# Reading a nanobody interface, mutation by mutation

A methionine flanked by glycines sits at the heart of this site on a bacterial putative integron gene cassette protein. Aspartates share its loop region, and helices bearing aromatic side chains lie nearby. The binder is a nanobody, numbered sequentially rather than by an antibody scheme. All structures here come from models, and all binding effects are computed from them, not measured.

Target: MKNFLLPPGLVRLIAIGVWPSASGAAMTVQQFNPLVAPERVQCFAEDETLICLQPPPFHTIADYVSGGGAGDFWQHFGALNQIVPEQALVIGDFGMGSDSPIILDFAVNQTNPPVLRLRWHSECKRTEWAQGAKDFDDFIEMLGLTDGVA

Starting nanobody: QVQLVESGGGLVQAGGSLRLSCAVSGRTSGTRAMGWFRQAPGKEREFVATIKWFNGMALYADSVKGRFTISRDTAKNMVFLQMNSLKIEDTALYYCAVRGIESPSGRITPESYAYWGQGTQVTVSS

Modelled complex:
Amino acid sequence: MKNFLLPPGLVRLIAIGVWPSASGAAMTVQQFNPLVAPERVQCFAEDETLICLQPPPFHTIADYVSGGGAGDFWQHFGALNQIVPEQALVIGDFGMGSDSPIILDFAVNQTNPPVLRLRWHSECKRTEWAQGAKDFDDFIEMLGLTDGVA
Amino acid sequence: QVQLVESGGGLVQAGGSLRLSCAVSGRTSGTRAMGWFRQAPGKEREFVATIKWFNGMALYADSVKGRFTISRDTAKNMVFLQMNSLKIEDTALYYCAVRGIESPSGRITPESYAYWGQGTQVTVSS
Repeated sequence: MKNFLLPPGLVRLIAIGVWPSASGAAMTVQQFNPLVAPERVQCFAEDETLICLQPPPFHTIADYVSGGGAGDFWQHFGALNQIVPEQALVIGDFGMGSDSPIILDFAVNQTNPPVLRLRWHSECKRTEWAQGAKDFDDFIEMLGLTDGVA
Repeated sequence: QVQLVESGGGLVQAGGSLRLSCAVSGRTSGTRAMGWFRQAPGKEREFVATIKWFNGMALYADSVKGRFTISRDTAKNMVFLQMNSLKIEDTALYYCAVRGIESPSGRITPESYAYWGQGTQVTVSS
């Protein structure tokens, strides 16, 4: 088990209740009553319209790979050679029709990780890890979470 | 070319159970999010259940929560729908669907799914 220093902005959003803290119910609510407008999601990931934020506790890509529930997904579409799975902490995805995790990439920066997401390329049937935000503060600014938080 | 084959439909009495299966063949989208939809005569196709591959999360339509369970066999690239406590209003043609690479991510409406089976009929009698 790996302990990460979560970005201060993430800790704050969890503490004030903007970041979901409930289990699967919170993710269901985001699917039907999204926290983030589509045009804000598109600032982060231009090909996406819905974002679902993962409630804590957070898990790494390595945790999901070793969990065994995804069959051959990781071998074919995980692009695991592009990240360090043990250092890639999943903080969300793009909703229930999506197999596109969003990660904090601690392998790049242990104290201020960039935010990457799994991107699907239609004509090539392949995936890549693309940076959507340079760090967590950039991520929440793109999503408007700093502007809309009470 | 992606092909979807549903099976397991049939006639069942209210309160009974059925298990639907969907086998996916082809290479384009065999590990992407899969779902079940249904269509009663004269009605629009409606969402029933979906499951993600990377984390196994499932989402159900309110009308089936607690009665239906979606599951998968990742080795066989199959998806199942266990339907318990069936009601007359569950009568419909049930479709298996797979999200296409080009479809908008995150949406669970029929337009988000590119590949569809021919459907398997479920008929619930009183």

At the start, the nanobody's CDR2 loop covers target M96, D93, F73 and W74, while CDR3 reaches target F32, E48 and W120. Each variant is compared with the parent, the best design so far. Mutations always refer to the nanobody.

1. What happens with T31→M in CDR1, plus R99→T and G106→E in CDR3? Prediction: affinity decreases sharply, and the parent stays. In the parent, T31 rests on target F77, R99 hydrogen-bonds to the backbone of target G97, and G106 uses its own backbone to bond with target Q31 and F94. Glutamate may crowd that close approach, but the variant cannot be placed reliably, so the cause is uncertain.

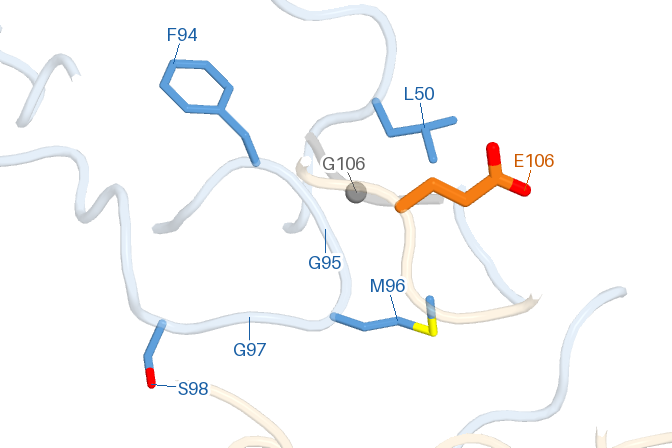
G106→E near target F94, G95 and M96, with the old residue in gray, the new one in orange and the target in blue. Dashes in these pictures mark polar contacts in a single prediction; the discussion ignores those that don't recur across predictions.

2. How does the starting design take F54→V and L59→R in CDR2, with S105→E in CDR3? Prediction: binding weakens greatly, so none is kept. F54 had filled a pocket lined by target F73, W74, D93, D99 and P101, L59 lay against target T28 and M96, and S105 hydrogen-bonded to target E48. Valine may underfill the pocket, arginine puts charge beside a methionine, and glutamate could repel E48. With no dependable pose, these remain guesses.

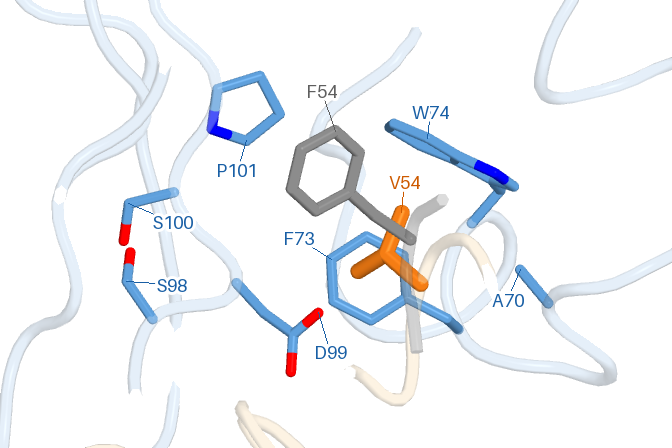
F54→V near target F73, W74 and P101, with the variant overlaid on the parent's pose.

3. What about W53→S and F54→I in CDR2, with R99→K in CDR3? Prediction: affinity increases, and this becomes the parent. S53 keeps tryptophan's contact with target F73 and its backbone bond to target D99, and adds a hydrogen bond to D99, a natural partner for a hydroxyl. I54 stays in the pocket, giving up target D93, reaching Y64 and switching its backbone bond from D99 to W74. K99 still touches target G97 but loses the hydrogen bond, while binder G56 gains a backbone bond to target G69. The credit belongs to the set.

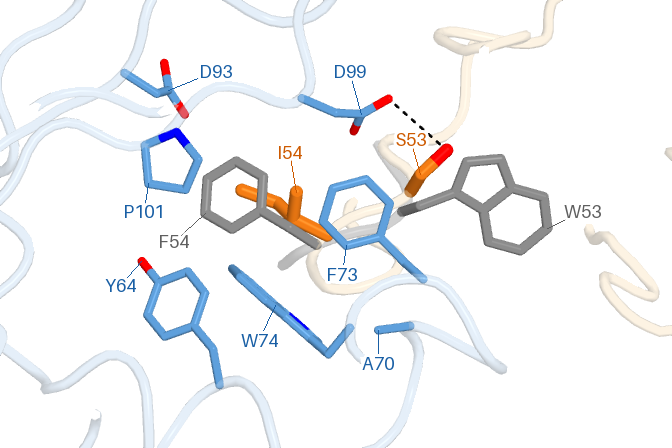
F54→I and W53→S among target Y64, F73, W74 and D99.

4. Where do K52→Q in CDR2 and I101→L and R107→S in CDR3 lead? Prediction: a large loss of affinity, leaving the parent in place. Neutral Q52 still touches target M96 but loses the salt bridge to target D93. S107 drops arginine's bond to the backbone of target T49 and only grazes L50, and binder I108 loses contact with target Q31 and M96. Since L101 keeps isoleucine's contacts with target W120, S122 and K125, the lost positive side chains are the likelier causes.

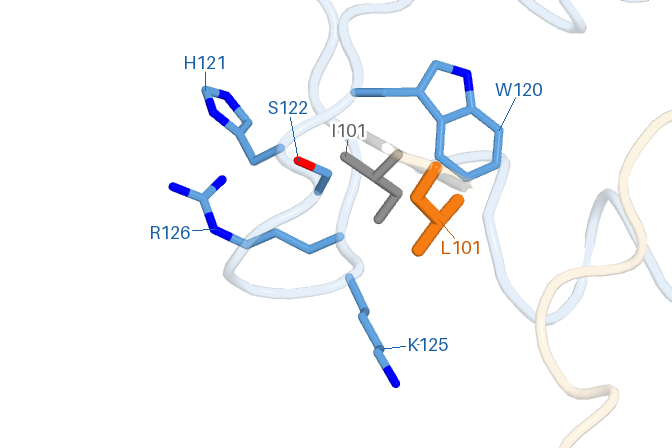
I101→L beside target W120, S122 and K125.

5. And R27→H in CDR1, G56→K in CDR2 and I101→Y in CDR3? Prediction: the set weakens binding and is dropped. H27 removes a like-charge encounter with target K125, and the larger Y101 adds target F77, R126 and a bond to the K125 backbone. But K56 merely touches target G69, where glycine made a backbone bond, and binder S53 and I54 lose some of their hold on the aromatic pocket. Disturbing CDR2 may cost more than CDR3 gains.

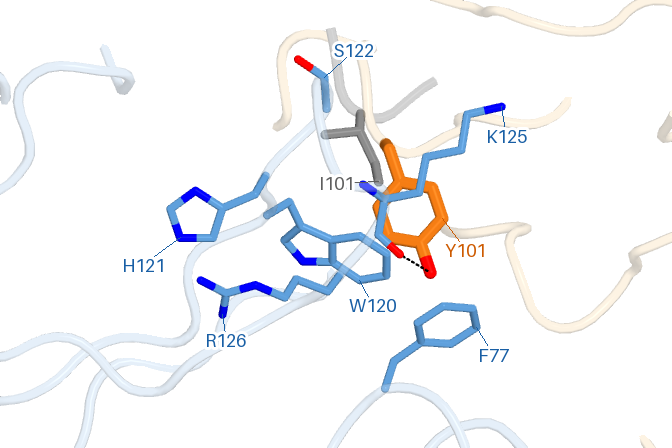
I101→Y with target F77, W120, K125 and R126.

6. What follows from N55→D in CDR2, with S105→K and R107→S in CDR3? Prediction: affinity falls steeply, and the parent stands. D55 touches target Y64 as asparagine did, and K105 turns a glancing contact into a salt bridge with target D47. However, S107 again gives up target T49 and L50, and backbone bonds from binder G56 and G106 disappear. Both variants carrying R107→S fare badly, suggesting that arginine helps seat CDR3, though neither isolates it.

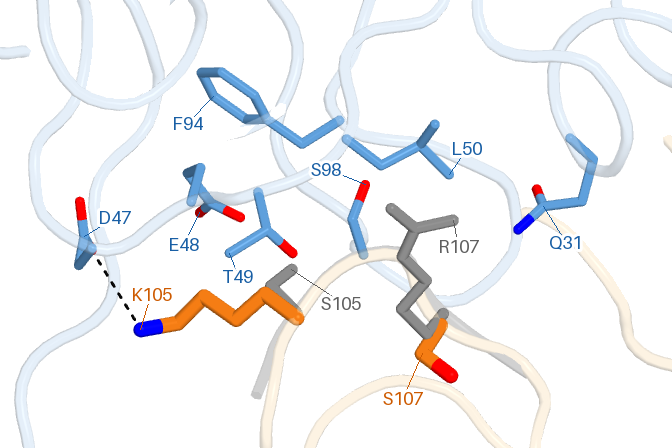
S105→K and R107→S near target D47, E48, T49 and L50.

7. How do A58→R in CDR2 and S105→H and I108→H in CDR3 fare? Prediction: they weaken binding substantially and are discarded. A58 and S105 only brushed the target, whereas I108 nestled against target Q31, F32 and M96. A polar histidine may suit that largely greasy patch poorly, but modelling yields no trustworthy arrangement to check.

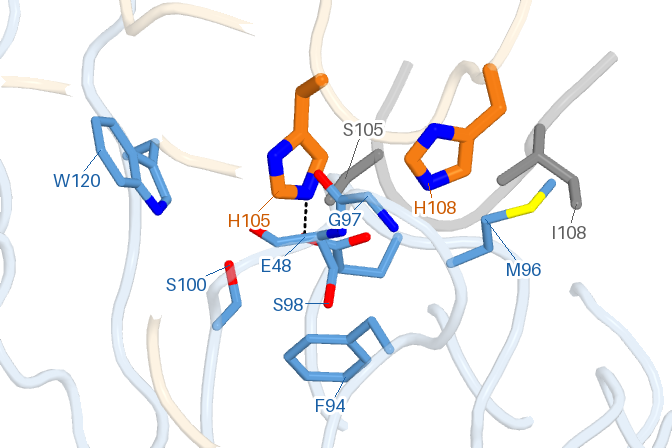
S105→H and I108→H near target E48, F94 and M96.

8. What comes of M57→I in CDR2, with K99→L and S105→F in CDR3? Prediction: affinity decreases greatly, so the parent remains. M57 had lain against target M96, K99 against target G97, and S105 near target D47 and E48. The mutations replace a flexible chain with a branched one, remove a charge and put an oily ring beside acids. The pose is too uncertain to say which matters.

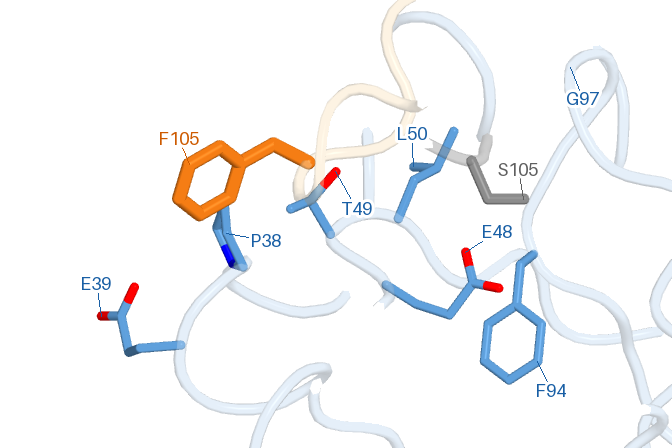
S105→F near target E48, T49 and L50, with the variant superimposed on the parent's pose.

9. What is the effect of G30→A in CDR1, L59→Q in CDR2 and I108→N in CDR3? Prediction: binding is much weaker, and nothing carries forward. G30 only skimmed target F77, but L59 and I108 together covered target Q31, F32 and M96. Swapping both for amides plausibly strips away hydrophobic packing, although no convincing complex emerges.

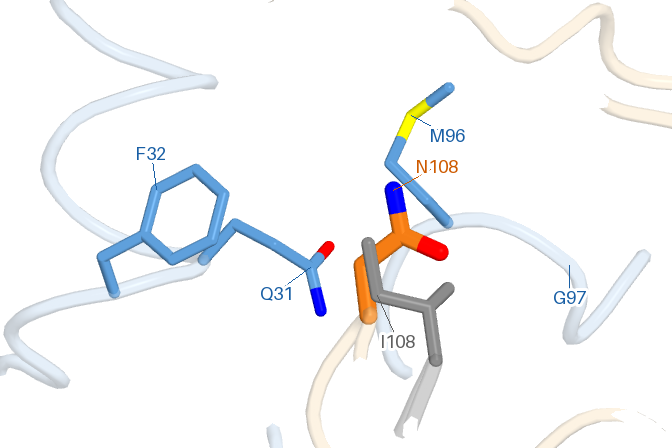
I108→N beside target Q31, F32 and M96.

10. How does the parent respond to N55→R and M57→F in CDR2, with S105→F in CDR3? Prediction: affinity drops heavily, and the variant is set aside. The nanobody docks differently. F57 leaves target M96 for the region around W120, and R55 leaves target Y64 for a like-charge encounter with R119. F105, whose predecessor grazed target E48, now occupies the W74 pocket. That pocket seems to welcome a ring, but filling it does not rescue this arrangement.

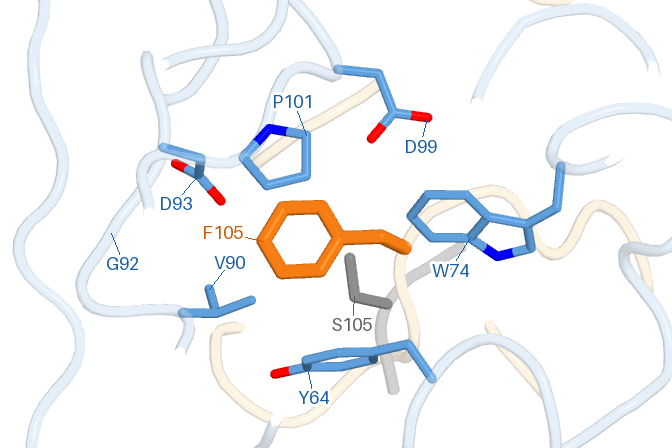
S105→F near target Y64, W74 and P101, with the parent overlaid on the new pose.

11. What do T31→I in CDR1, I54→Y in CDR2 and I101→L in CDR3 bring? Prediction: they strengthen binding, giving a new parent. Y54 gives up target Y64 but keeps the rest of the pocket and the backbone bond to target W74, adding a hydrogen bond to target D93. Tyrosine's ring and hydroxyl suit a pocket that is both aromatic and acidic. Binder K52 also packs against D93, and binder T74 bonds to target D72, though backbone bonds from binder G56 and G106 are lost. I31 makes faint contacts where threonine had no steady ones, and L101 retains only target S122. Tyrosine is the likeliest contributor, but it is not tested alone.

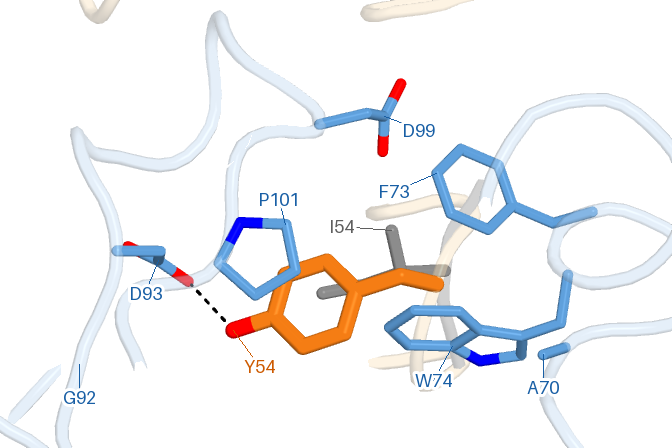
I54→Y among target F73, W74, D93 and D99.

12. What if CDR2 takes K52→Y, Y54→K and L59→Y together? Prediction: a large decrease in affinity, so the parent is retained. The mutations remove the lysine paired with target D93 and the ring beside target F73 and W74, and add bulk where leucine met target T28, F32 and M96. Lysine and tyrosine may not be able to trade places, though the variant has no credible pose to show it.

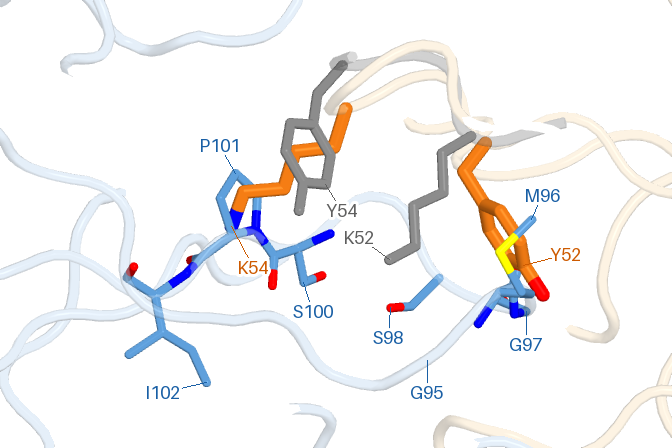
Y54→K and K52→Y near target G95, M96 and P101, with the variant placed on the parent's pose.

13. What results from K52→Q and Y54→F in CDR2, with E111→K in CDR3? Prediction: binding weakens sharply, and the parent holds. Q52 hydrogen-bonds to target D93 but cannot form lysine's salt bridge. F54 fills the pocket without tyrosine's bond to D93, and binder S53 loses a bond to target D99. Position 111 has no steady contact before or after. As in variant 4, losing the charge opposite D93 looks costly.

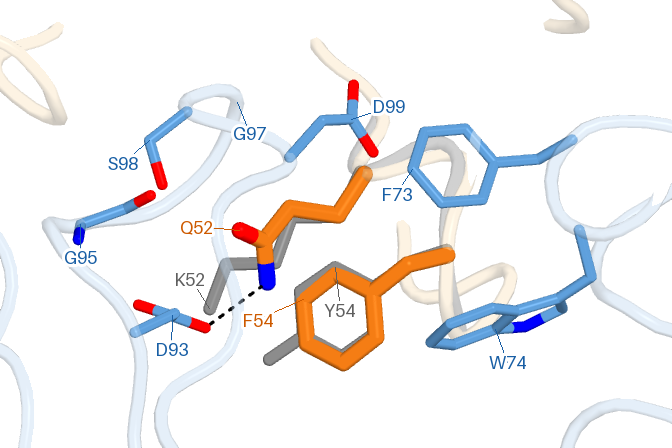
Y54→F and K52→Q near target W74, D93 and D99.

14. How about Y54→F and M57→F in CDR2, with S105→K in CDR3? Prediction: affinity decreases markedly, and these are not adopted. F54 again lacks the bond to target D93. Rigid F57 only grazes target M96, where methionine packed against both M27 and M96, and binder L59 loses target F32. K105 replaces serine's hydrogen bond to target E48 with a salt bridge, which apparently cannot offset the losses in CDR2.

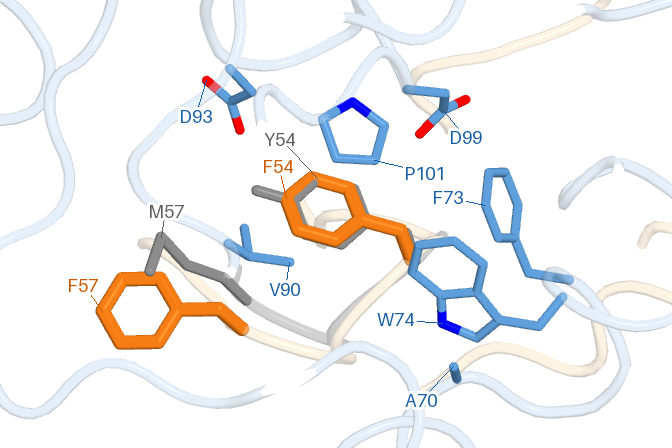
Y54→F and M57→F with target F73, W74 and D93.

15. What changes with S29→I in CDR1, plus I51→L and S53→H in CDR2? Prediction: affinity decreases, and the parent is kept. I29 firms up a faint contact with target K125, while L51 loses one with target M96. H53 preserves the contact with target F73 and the backbone bond to target D99, but not serine's additional bond to D99. That loss may explain the result, and it fits variant 3.

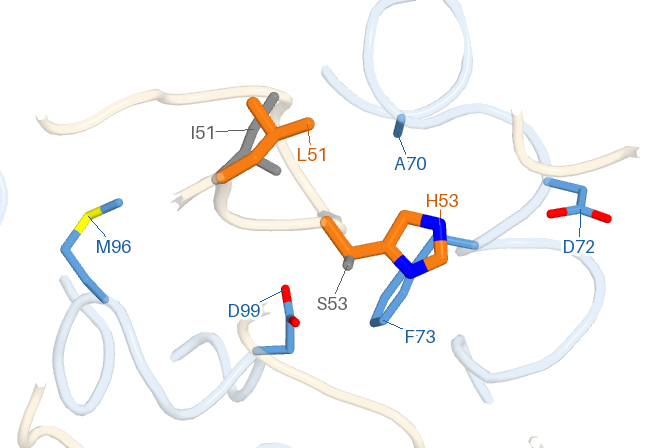
S53→H and I51→L near target F73, M96 and D99.

The best design is variant 11, which carries T31→I, W53→S, F54→Y, R99→K and I101→L relative to the start. It is predicted to bind much more strongly than the starting nanobody, with moderate confidence in the modelled interface.

Final nanobody: QVQLVESGGGLVQAGGSLRLSCAVSGRTSGIRAMGWFRQAPGKEREFVATIKSYNGMALYADSVKGRFTISRDTAKNMVFLQMNSLKIEDTALYYCAVKGLESPSGRITPESYAYWGQGTQVTVSS

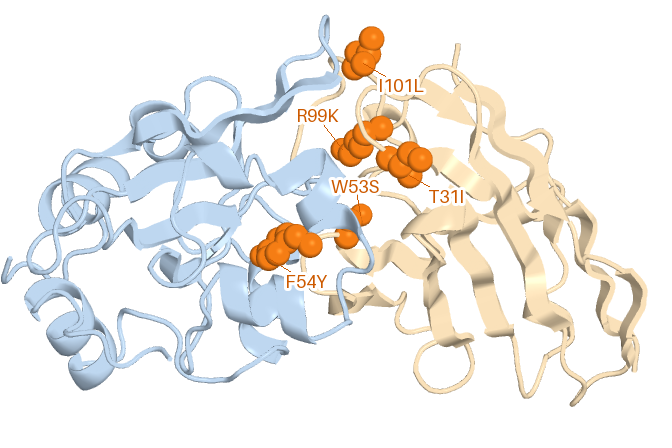
The final complex, with the target in pale blue, the nanobody in pale orange and side chains that differ from the start as orange spheres.

So what does this target want? Mutations came in groups, so preferences at single positions are inferences. The predictions favor an interface carried by CDR2: lysine at 52 to pair with target D93, a small hydroxyl at 53 for target D99, and tyrosine at 54 to lie against target F73 and W74 while bonding to D93. Around target M96 and F32, they favor nonaromatic hydrophobic side chains, namely binder M57, L59 and I108. In CDR3, they favor keeping S105, G106 and R107.

They argue against neutralizing binder position 52, making 59 or 108 polar, and putting a branched or aromatic residue at 57. Extra contacts at the edge, such as a salt bridge from binder position 105, bring no predicted gain in variants that also loosen the central contacts.